User: The target is a bacterial winged helix-turn-helix domain-containing protein: MKNKTPKIKFWLEEDGEIFGKGNYEILKAIEKFGSINESSKQLHMSYKKAWTKKTSTEKFLGGDIFISKKGASKDSGTILSPKALEFMKNYELLEKELNEFMQKRYNELLRNLFDKGE
The starting nanobody, numbered sequentially rather than by an antibody scheme, is: QVQLVESGGALVQPGGSLRLSCAASGFTVSDYYMRWYRQAPGKEREWVAGIYGIYGTTKYEDSVKGRFTISRDDARNTVYLQMNSLKPEDTAVYYCAKDVESGPYEPVTYWGQGTQVTVSS

Predicted structure:
Amino acid sequence: MKNKTPKIKFWLEEDGEIFGKGNYEILKAIEKFGSINESSKQLHMSYKKAWTKKTSTEKFLGGDIFISKKGASKDSGTILSPKALEFMKNYELLEKELNEFMQKRYNELLRNLFDKGE
Amino acid sequence: QVQLVESGGALVQPGGSLRLSCAASGFTVSDYYMRWYRQAPGKEREWVAGIYGIYGTTKYEDSVKGRFTISRDDARNTVYLQMNSLKPEDTAVYYCAKDVESGPYEPVTYWGQGTQVTVSS
Repeated sequence: MKNKTPKIKFWLEEDGEIFGKGNYEILKAIEKFGSINESSKQLHMSYKKAWTKKTSTEKFLGGDIFISKKGASKDSGTILSPKALEFMKNYELLEKELNEFMQKRYNELLRNLFDKGE
Repeated sequence: QVQLVESGGALVQPGGSLRLSCAASGFTVSDYYMRWYRQAPGKEREWVAGIYGIYGTTKYEDSVKGRFTISRDDARNTVYLQMNSLKPEDTAVYYCAKDVESGPYEPVTYWGQGTQVTVSS
């Protein structure tokens, strides 16, 4: 029996700028931990790298996905807007559906060629 | 000057409850993302819970959800951690923390001195 497994990597792209899994992961961490510092620790990356990824994600998605608390300094924490949360949920769904479709088509088009034990 | 003072740590039996306090001075707690961390002997300090915004939105590490509740009293400028159903693995020094993040190179965390929680079987 063959044990090959299909894999894909996908991202959104506009004018050479990308939003991929890394951008999604920083959004998810910030949603849970409320700080870039704690997010970087949880993601096992440097604080500078996490800040840069947060900033690039902000630029790609239009700048209204991270909000400061009203009445607080801009460096008091980072939270996601309702728009950002909806984007994350739909990105998750898209990724899930793409992987399911790929697995199905792999099984239909390619896997049976390995299963015929020549 | 920013100061955080934790209190309320004690020795308790498994299943017991404690309420920790973090009295803050030099800033207004509702303006910041306030967090509790803990550090067990020989382990790294780990995030436990956070509270932020004028609405007091709360977040929890998975192992404490349903057992711990973070809250704050804005009039007393104090953050609390109510800990119920305590387990021996909750034994740690508990720290209150305030992050300041103003750029890619300046993450500053202010810590209190900590309060010891011991859950003995």

Model: All structures and binding changes here are computed predictions, not measurements.

User: Would p.Glu101Tyr with p.Tyr105Leu strengthen the binder's grip?

Model: No, the predicted grip weakens. In the binder's CDR3, Glu101 hydrogen-bonds to the backbone of target Ile36 and Asn37, while Tyr105 rests against target Lys48. Losing the carboxylate, a good partner for backbone NH groups, may hurt, but the variant has no reliable pose and neither change is isolated.

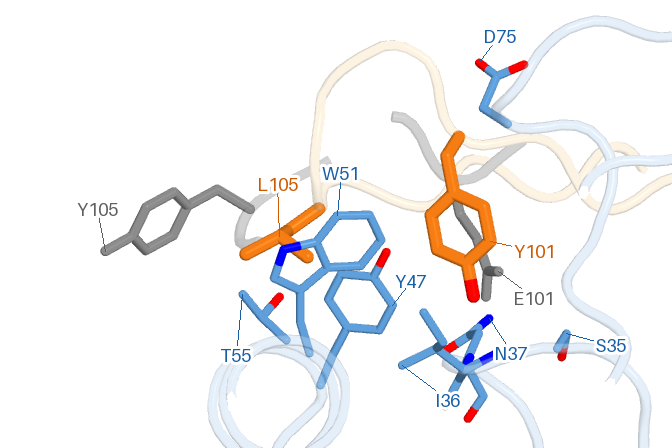
Changes p.Glu101Tyr and p.Tyr105Leu are overlaid on the parent near target Ile36, Asn37 and Tyr47, with old side chains gray, new ones orange and target residues blue. Each close-up shows one of several predicted models, with close polar atoms joined by dashes; a bond that most other predictions lack is treated as absent in the text.

User: Is p.Tyr52Leu an upgrade over the parent, still the starting design?

Model: No, it's a predicted downgrade. Binder Tyr52, in CDR2, lies against target Ile79. Leucine is also hydrophobic but lacks the ring's reach and its hydroxyl. Either could matter, as the model cannot place this variant confidently.

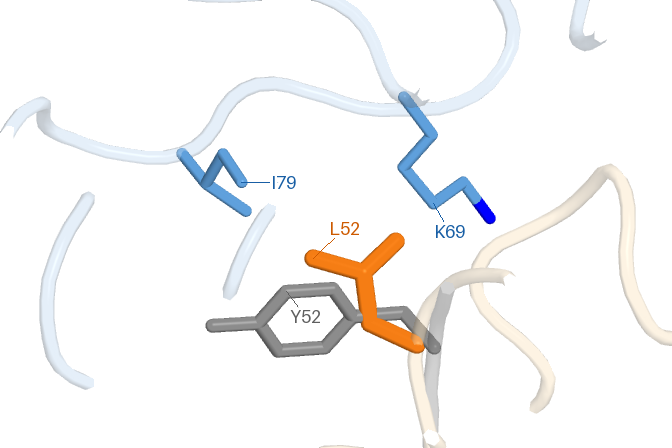
The overlay shows p.Tyr52Leu near target Lys69 and Ile79.

User: Is p.Ser102Asp expected to enhance or reduce affinity?

Model: It is expected to reduce it. Binder Ser102, in CDR3, touches target Asp75. No dependable pose emerges, but repulsion between neighboring negative charges is a plausible cause.

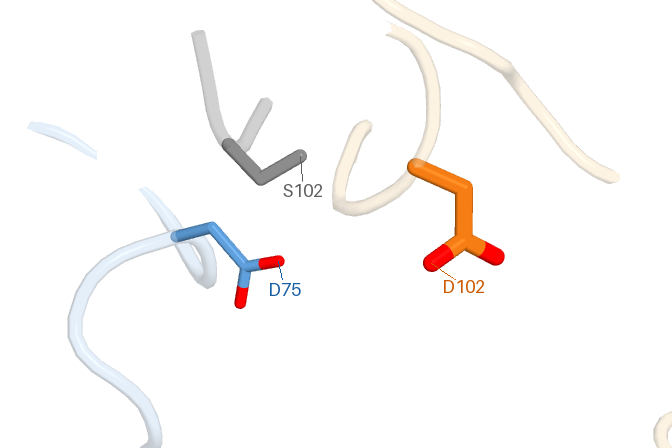
Change p.Ser102Asp is overlaid beside target Asp75.

User: Would p.Glu101Met with p.Glu106Phe tighten binding?

Model: No, modelled binding weakens, and the new contacts are unknown. Methionine keeps a long, flexible chain at binder position 101 but cannot reproduce the carboxylate's hydrogen bonds. Binder Glu106 only grazes target Tyr47, so there is little evidence of a site for a ring there.

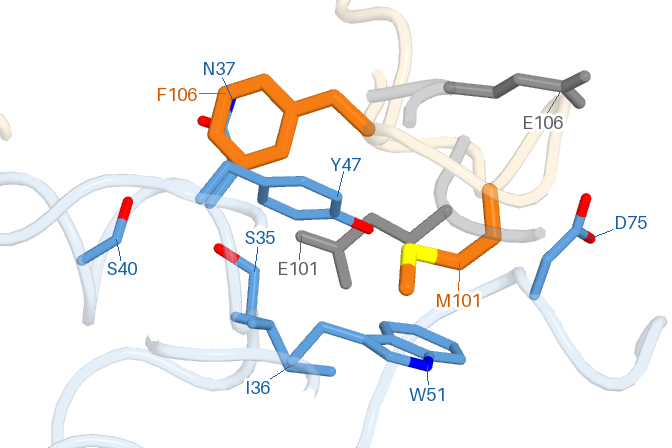
The overlay shows p.Glu101Met and p.Glu106Phe near target Ile36, Asn37 and Tyr47.

User: Is p.Tyr52Val with p.Glu101Trp an upgrade?

Model: No, it's a computed downgrade, with no trustworthy pose. Valine may be too short to reach target Ile79, while tryptophan puts a bulky ring where glutamate fits among target Ser35, Ile36 and Tyr47.

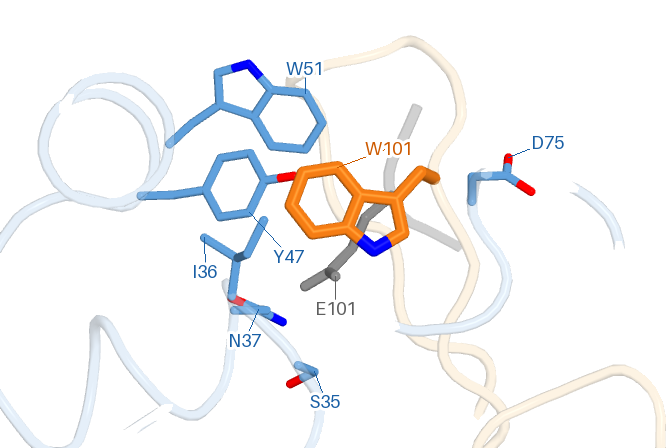
Change p.Glu101Trp is overlaid near target Ser35, Ile36 and Tyr47.

User: Should p.Tyr33Gly with p.Glu101Ile raise or lower affinity?

Model: The pair is expected to lower it. Binder Tyr33, in CDR1, covers target Phe33, Gly34 and Gly77. Glycine removes that side chain, and isoleucine offers no polar group at binder position 101. Both losses may contribute, though the variant's placement is unresolved.

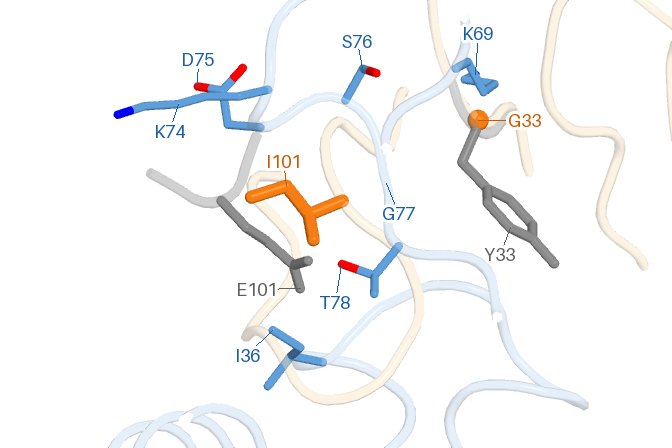
The overlay shows p.Tyr33Gly and p.Glu101Ile near target Ile36, Ser76 and Gly77.

User: Would p.Tyr33Phe alone strengthen the grip?

Model: No, the predicted grip loosens. Phenylalanine keeps the ring but drops the hydroxyl that hydrogen-bonds to the backbone of target Gly34. This suggests the polar group matters in this parent, although there is no firm pose to confirm it.

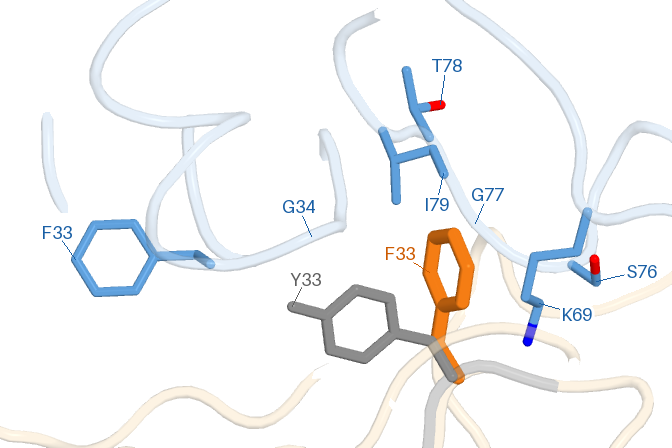
Change p.Tyr33Phe is overlaid near target Phe33, Gly34 and Gly77.

User: Does p.Asp99Ser with p.Pro107Val improve on the parent?

Model: No, it's a modelled step down, with uncertain geometry. In the binder's CDR3, Asp99 hydrogen-bonds to target Ser35, and Pro107 sits against target Asn37 and Tyr47. Serine may fall short of that bond, and valine may relax a loop shape that proline holds.

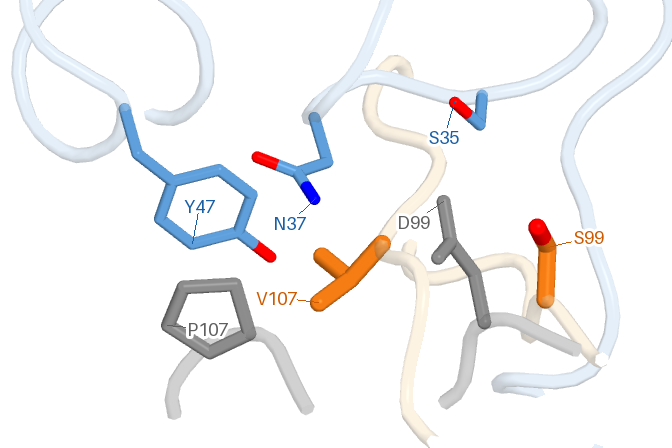
The overlay shows p.Asp99Ser and p.Pro107Val near target Ser35, Asn37 and Tyr47.

User: Is p.Tyr32Asn expected to be affinity-enhancing or affinity-reducing?

Model: It is expected to be enhancing, and this variant becomes the parent. Binder Tyr32, in CDR1, leans on target Ser76 and hydrogen-bonds through its backbone to target Lys69. The smaller asparagine only brushes target Asp75 and Ser76. Binder Tyr52 also loses its packing with target Ile79, as does binder Ser102 with target Asp75. These lost contacts don't explain the gain.

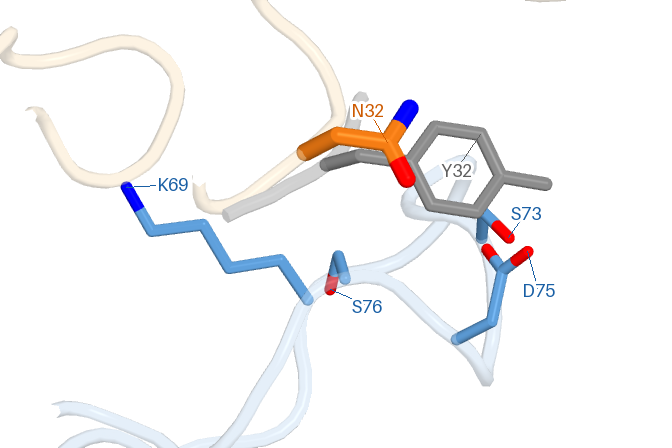
Change p.Tyr32Asn appears with target Lys69, Asp75 and Ser76.

User: Would p.Tyr33Ser with p.Pro107Lys strengthen this new parent's hold?

Model: No, the predicted hold is far weaker, with no settled pose. In this parent, binder Tyr33 spreads across target Gly34 and Ser76 through Ile79. Serine gives up that broad surface, while lysine brings charge and flexibility where proline meets target Asn37 and Tyr47. Their effects cannot be separated here.

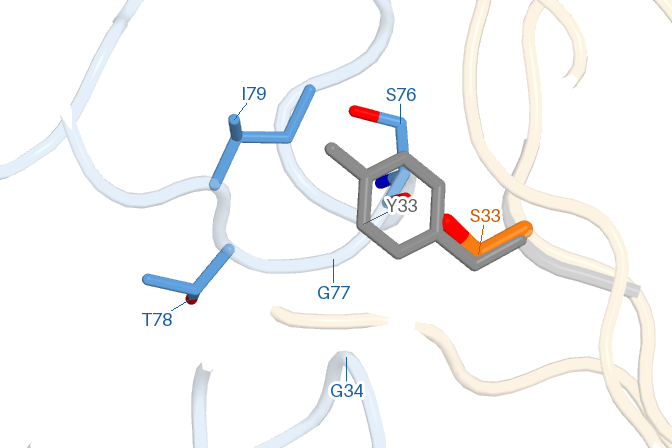
Change p.Tyr33Ser is overlaid near target Gly34 and Ser76 through Ile79.

User: Is p.Asp31Pro with p.Tyr52Ser an upgrade?

Model: No, it's a large predicted downgrade. Binder Tyr52 now hydrogen-bonds to the backbone of target Lys32 and Phe33, a distance serine probably cannot span. Binder Asp31 hardly contacts target Ser76, but proline could distort CDR1. Without a credible pose, both explanations remain inferences.

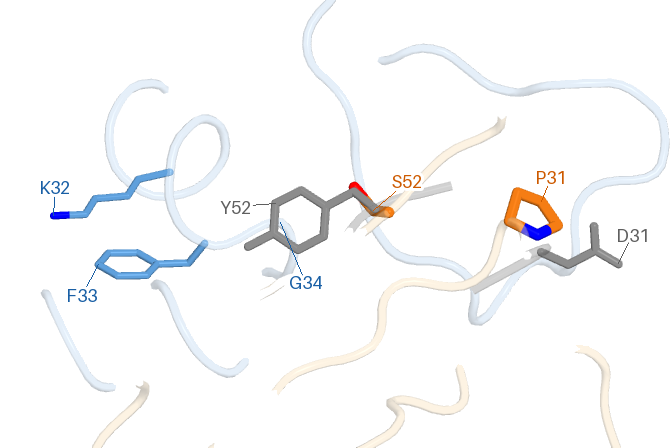
The overlay shows p.Asp31Pro and p.Tyr52Ser with target Lys32, Phe33 and Gly34.

User: Should p.Tyr33Phe with p.Pro104Glu enhance or reduce affinity?

Model: Reduced affinity is expected, and the new contacts are undetermined. Binder position 33 again loses its hydroxyl. Binder Pro104 lies against target Trp51, an aromatic surface that probably suits proline's ring better than a charged glutamate.

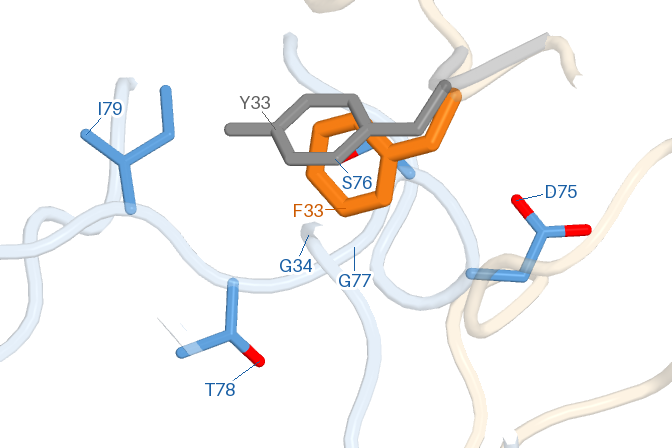
Change p.Tyr33Phe is overlaid near target Gly34, Thr78 and Ile79.

User: Would p.Asp99Ser with p.Glu106Phe make the grip stronger?

Model: No, the modelled grip is much weaker. Binder Asp99 now hydrogen-bonds to target Ser35 and Asn37, an arrangement serine may not sustain. Phenylalanine removes a charge at binder position 106, on the fringe of target Tyr47. The model leaves their placement unclear.

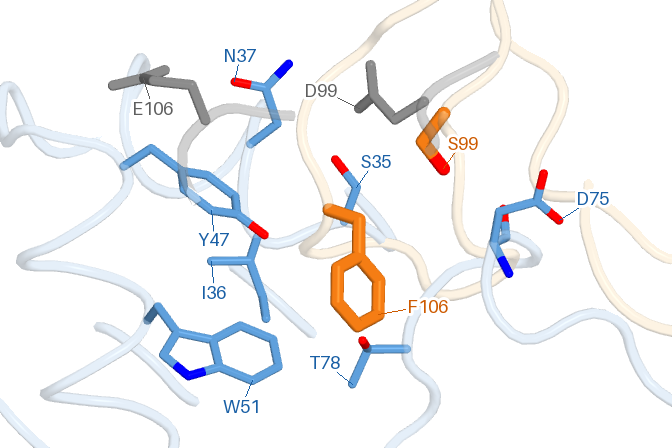
The overlay shows p.Asp99Ser and p.Glu106Phe near target Ser35, Asn37 and Tyr47.

User: Is p.Glu101Phe with p.Gly103Val a step up from the parent?

Model: No, it's a steep predicted drop, with no convincing pose. Phenylalanine cannot replace glutamate's hydrogen bonds to the backbone of target Ile36 and Asn37. Binder Gly103 bonds through its own backbone to target Tyr47, perhaps in a conformation that branched valine disfavors.

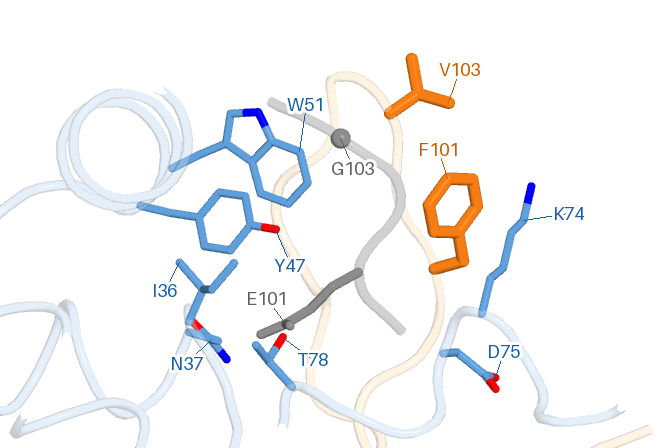
The overlay shows p.Glu101Phe and p.Gly103Val near target Ile36, Asn37 and Tyr47.

User: Is p.Asp31Asn with p.Asn32Asp expected to raise or lower affinity?

Model: It is expected to raise it, so both changes carry forward. Together they move a negative charge one place along CDR1. Binder Asn31 only skims target Lys69 and Ser76, but binder Asp32 settles against that serine more closely than asparagine does. In CDR3, binder Tyr105 gains packing and a hydrogen bond with target Lys48. The benefit may therefore involve both loops, and neither change earns sole credit.

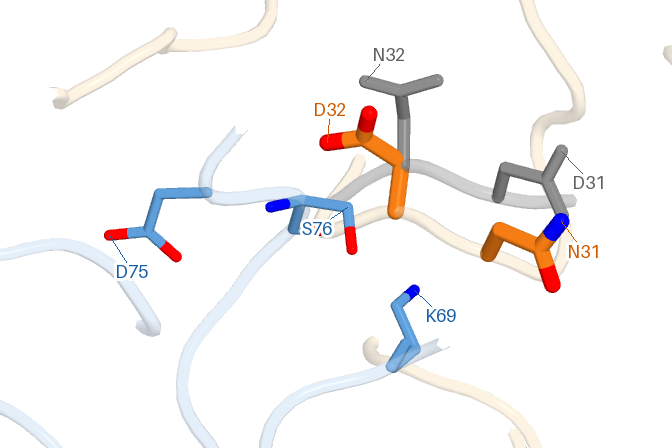
Changes p.Asp31Asn and p.Asn32Asp appear with target Lys69, Asp75 and Ser76.

User: Would p.Asp32Tyr strengthen binding?

Model: No, predicted binding weakens sharply. This restores the original ring where binder Asp32 meets target Ser76. The pose is uncertain, but tyrosine now fares worse than both asparagine and aspartate in single changes, suggesting that a compact polar residue suits this target loop.

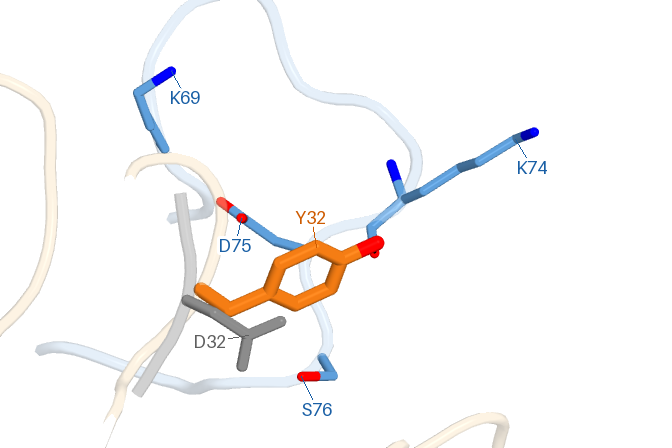
Change p.Asp32Tyr is overlaid near target Lys69, Asp75 and Ser76.

User: Is p.Tyr33Ser with p.Asp99Phe an upgrade over the parent?

Model: Yes, it's a predicted upgrade, and both changes are kept. Binder Ser33 trades tyrosine's broad packing and bonds to the backbone of target Thr78 and Ile79 for a hydrogen bond to the backbone of target Ser76. Binder Phe99 loses aspartate's hydrogen bonds to target Ser35 and Asn37 but still lies against both, adding a backbone-to-backbone bond with target Gly77.

Elsewhere, binder Asp32 swaps packing for a hydrogen bond with target Ser76, binder Arg35 bonds to the backbone of target Gly34, and binder Asp62 forms a salt bridge with target Lys32. Binder Gly103 and Tyr105 lose their hydrogen bonds to target Tyr47 and Lys48, respectively.

Since p.Tyr33Ser fares badly alongside p.Pro107Lys, context seems to matter. Removing one ring may make room for the other, though neither change is tested alone.

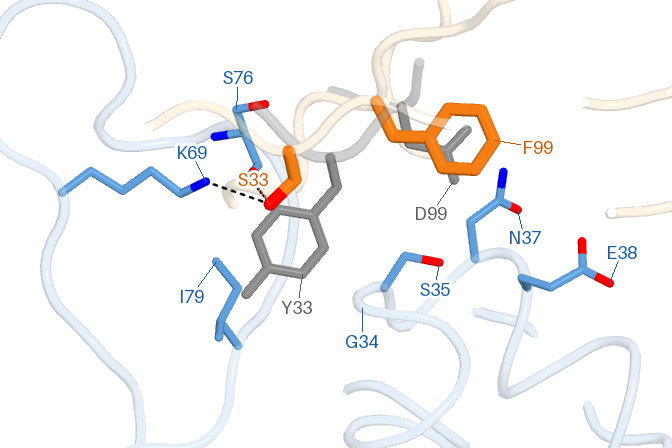
Changes p.Tyr33Ser and p.Asp99Phe appear with target Gly34, Ser35, Asn37 and Ser76.

User: Which design comes out best overall?

Model: The one carrying p.Asp31Asn, p.Tyr32Asp, p.Tyr33Ser and p.Asp99Phe relative to the start. Its predicted binding is far better than the starting design's, with moderate confidence in the interface.

Its sequence is: QVQLVESGGALVQPGGSLRLSCAASGFTVSNDSMRWYRQAPGKEREWVAGIYGIYGTTKYEDSVKGRFTISRDDARNTVYLQMNSLKPEDTAVYYCAKFVESGPYEPVTYWGQGTQVTVSS

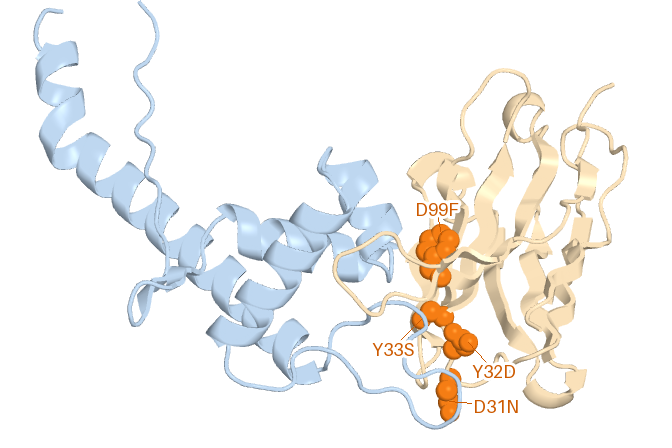
The whole final complex shows the target in pale blue and the binder in pale orange, with side chains that differ from the start as orange spheres.

User: What does this target want from a binder?

Model: The predictions favor hydrogen bonds to its exposed backbone, supported by close packing. They favor glutamate at binder position 101, facing target Ile36 and Asn37, although every losing replacement there comes with another change. They also favor tyrosine at binder position 52, reaching the backbone of target Lys32 and Phe33. Small polar residues at binder positions 32 and 33 suit target Ser76, with serine at 33 succeeding only alongside phenylalanine at 99.

The favored design keeps binder Pro104 against target Trp51 and binder Pro107 against target Asn37 and Tyr47. Its framework also takes part, though no variant tests it: binder Tyr37 and Trp47 meet target Glu38, and binder Asp62 pairs with target Lys32.

On the binder, the predictions argue against tyrosine at 32, aspartate at 102 beside target Asp75, phenylalanine at 33, smaller side chains at 52, and hydrophobic or aromatic replacements at 101.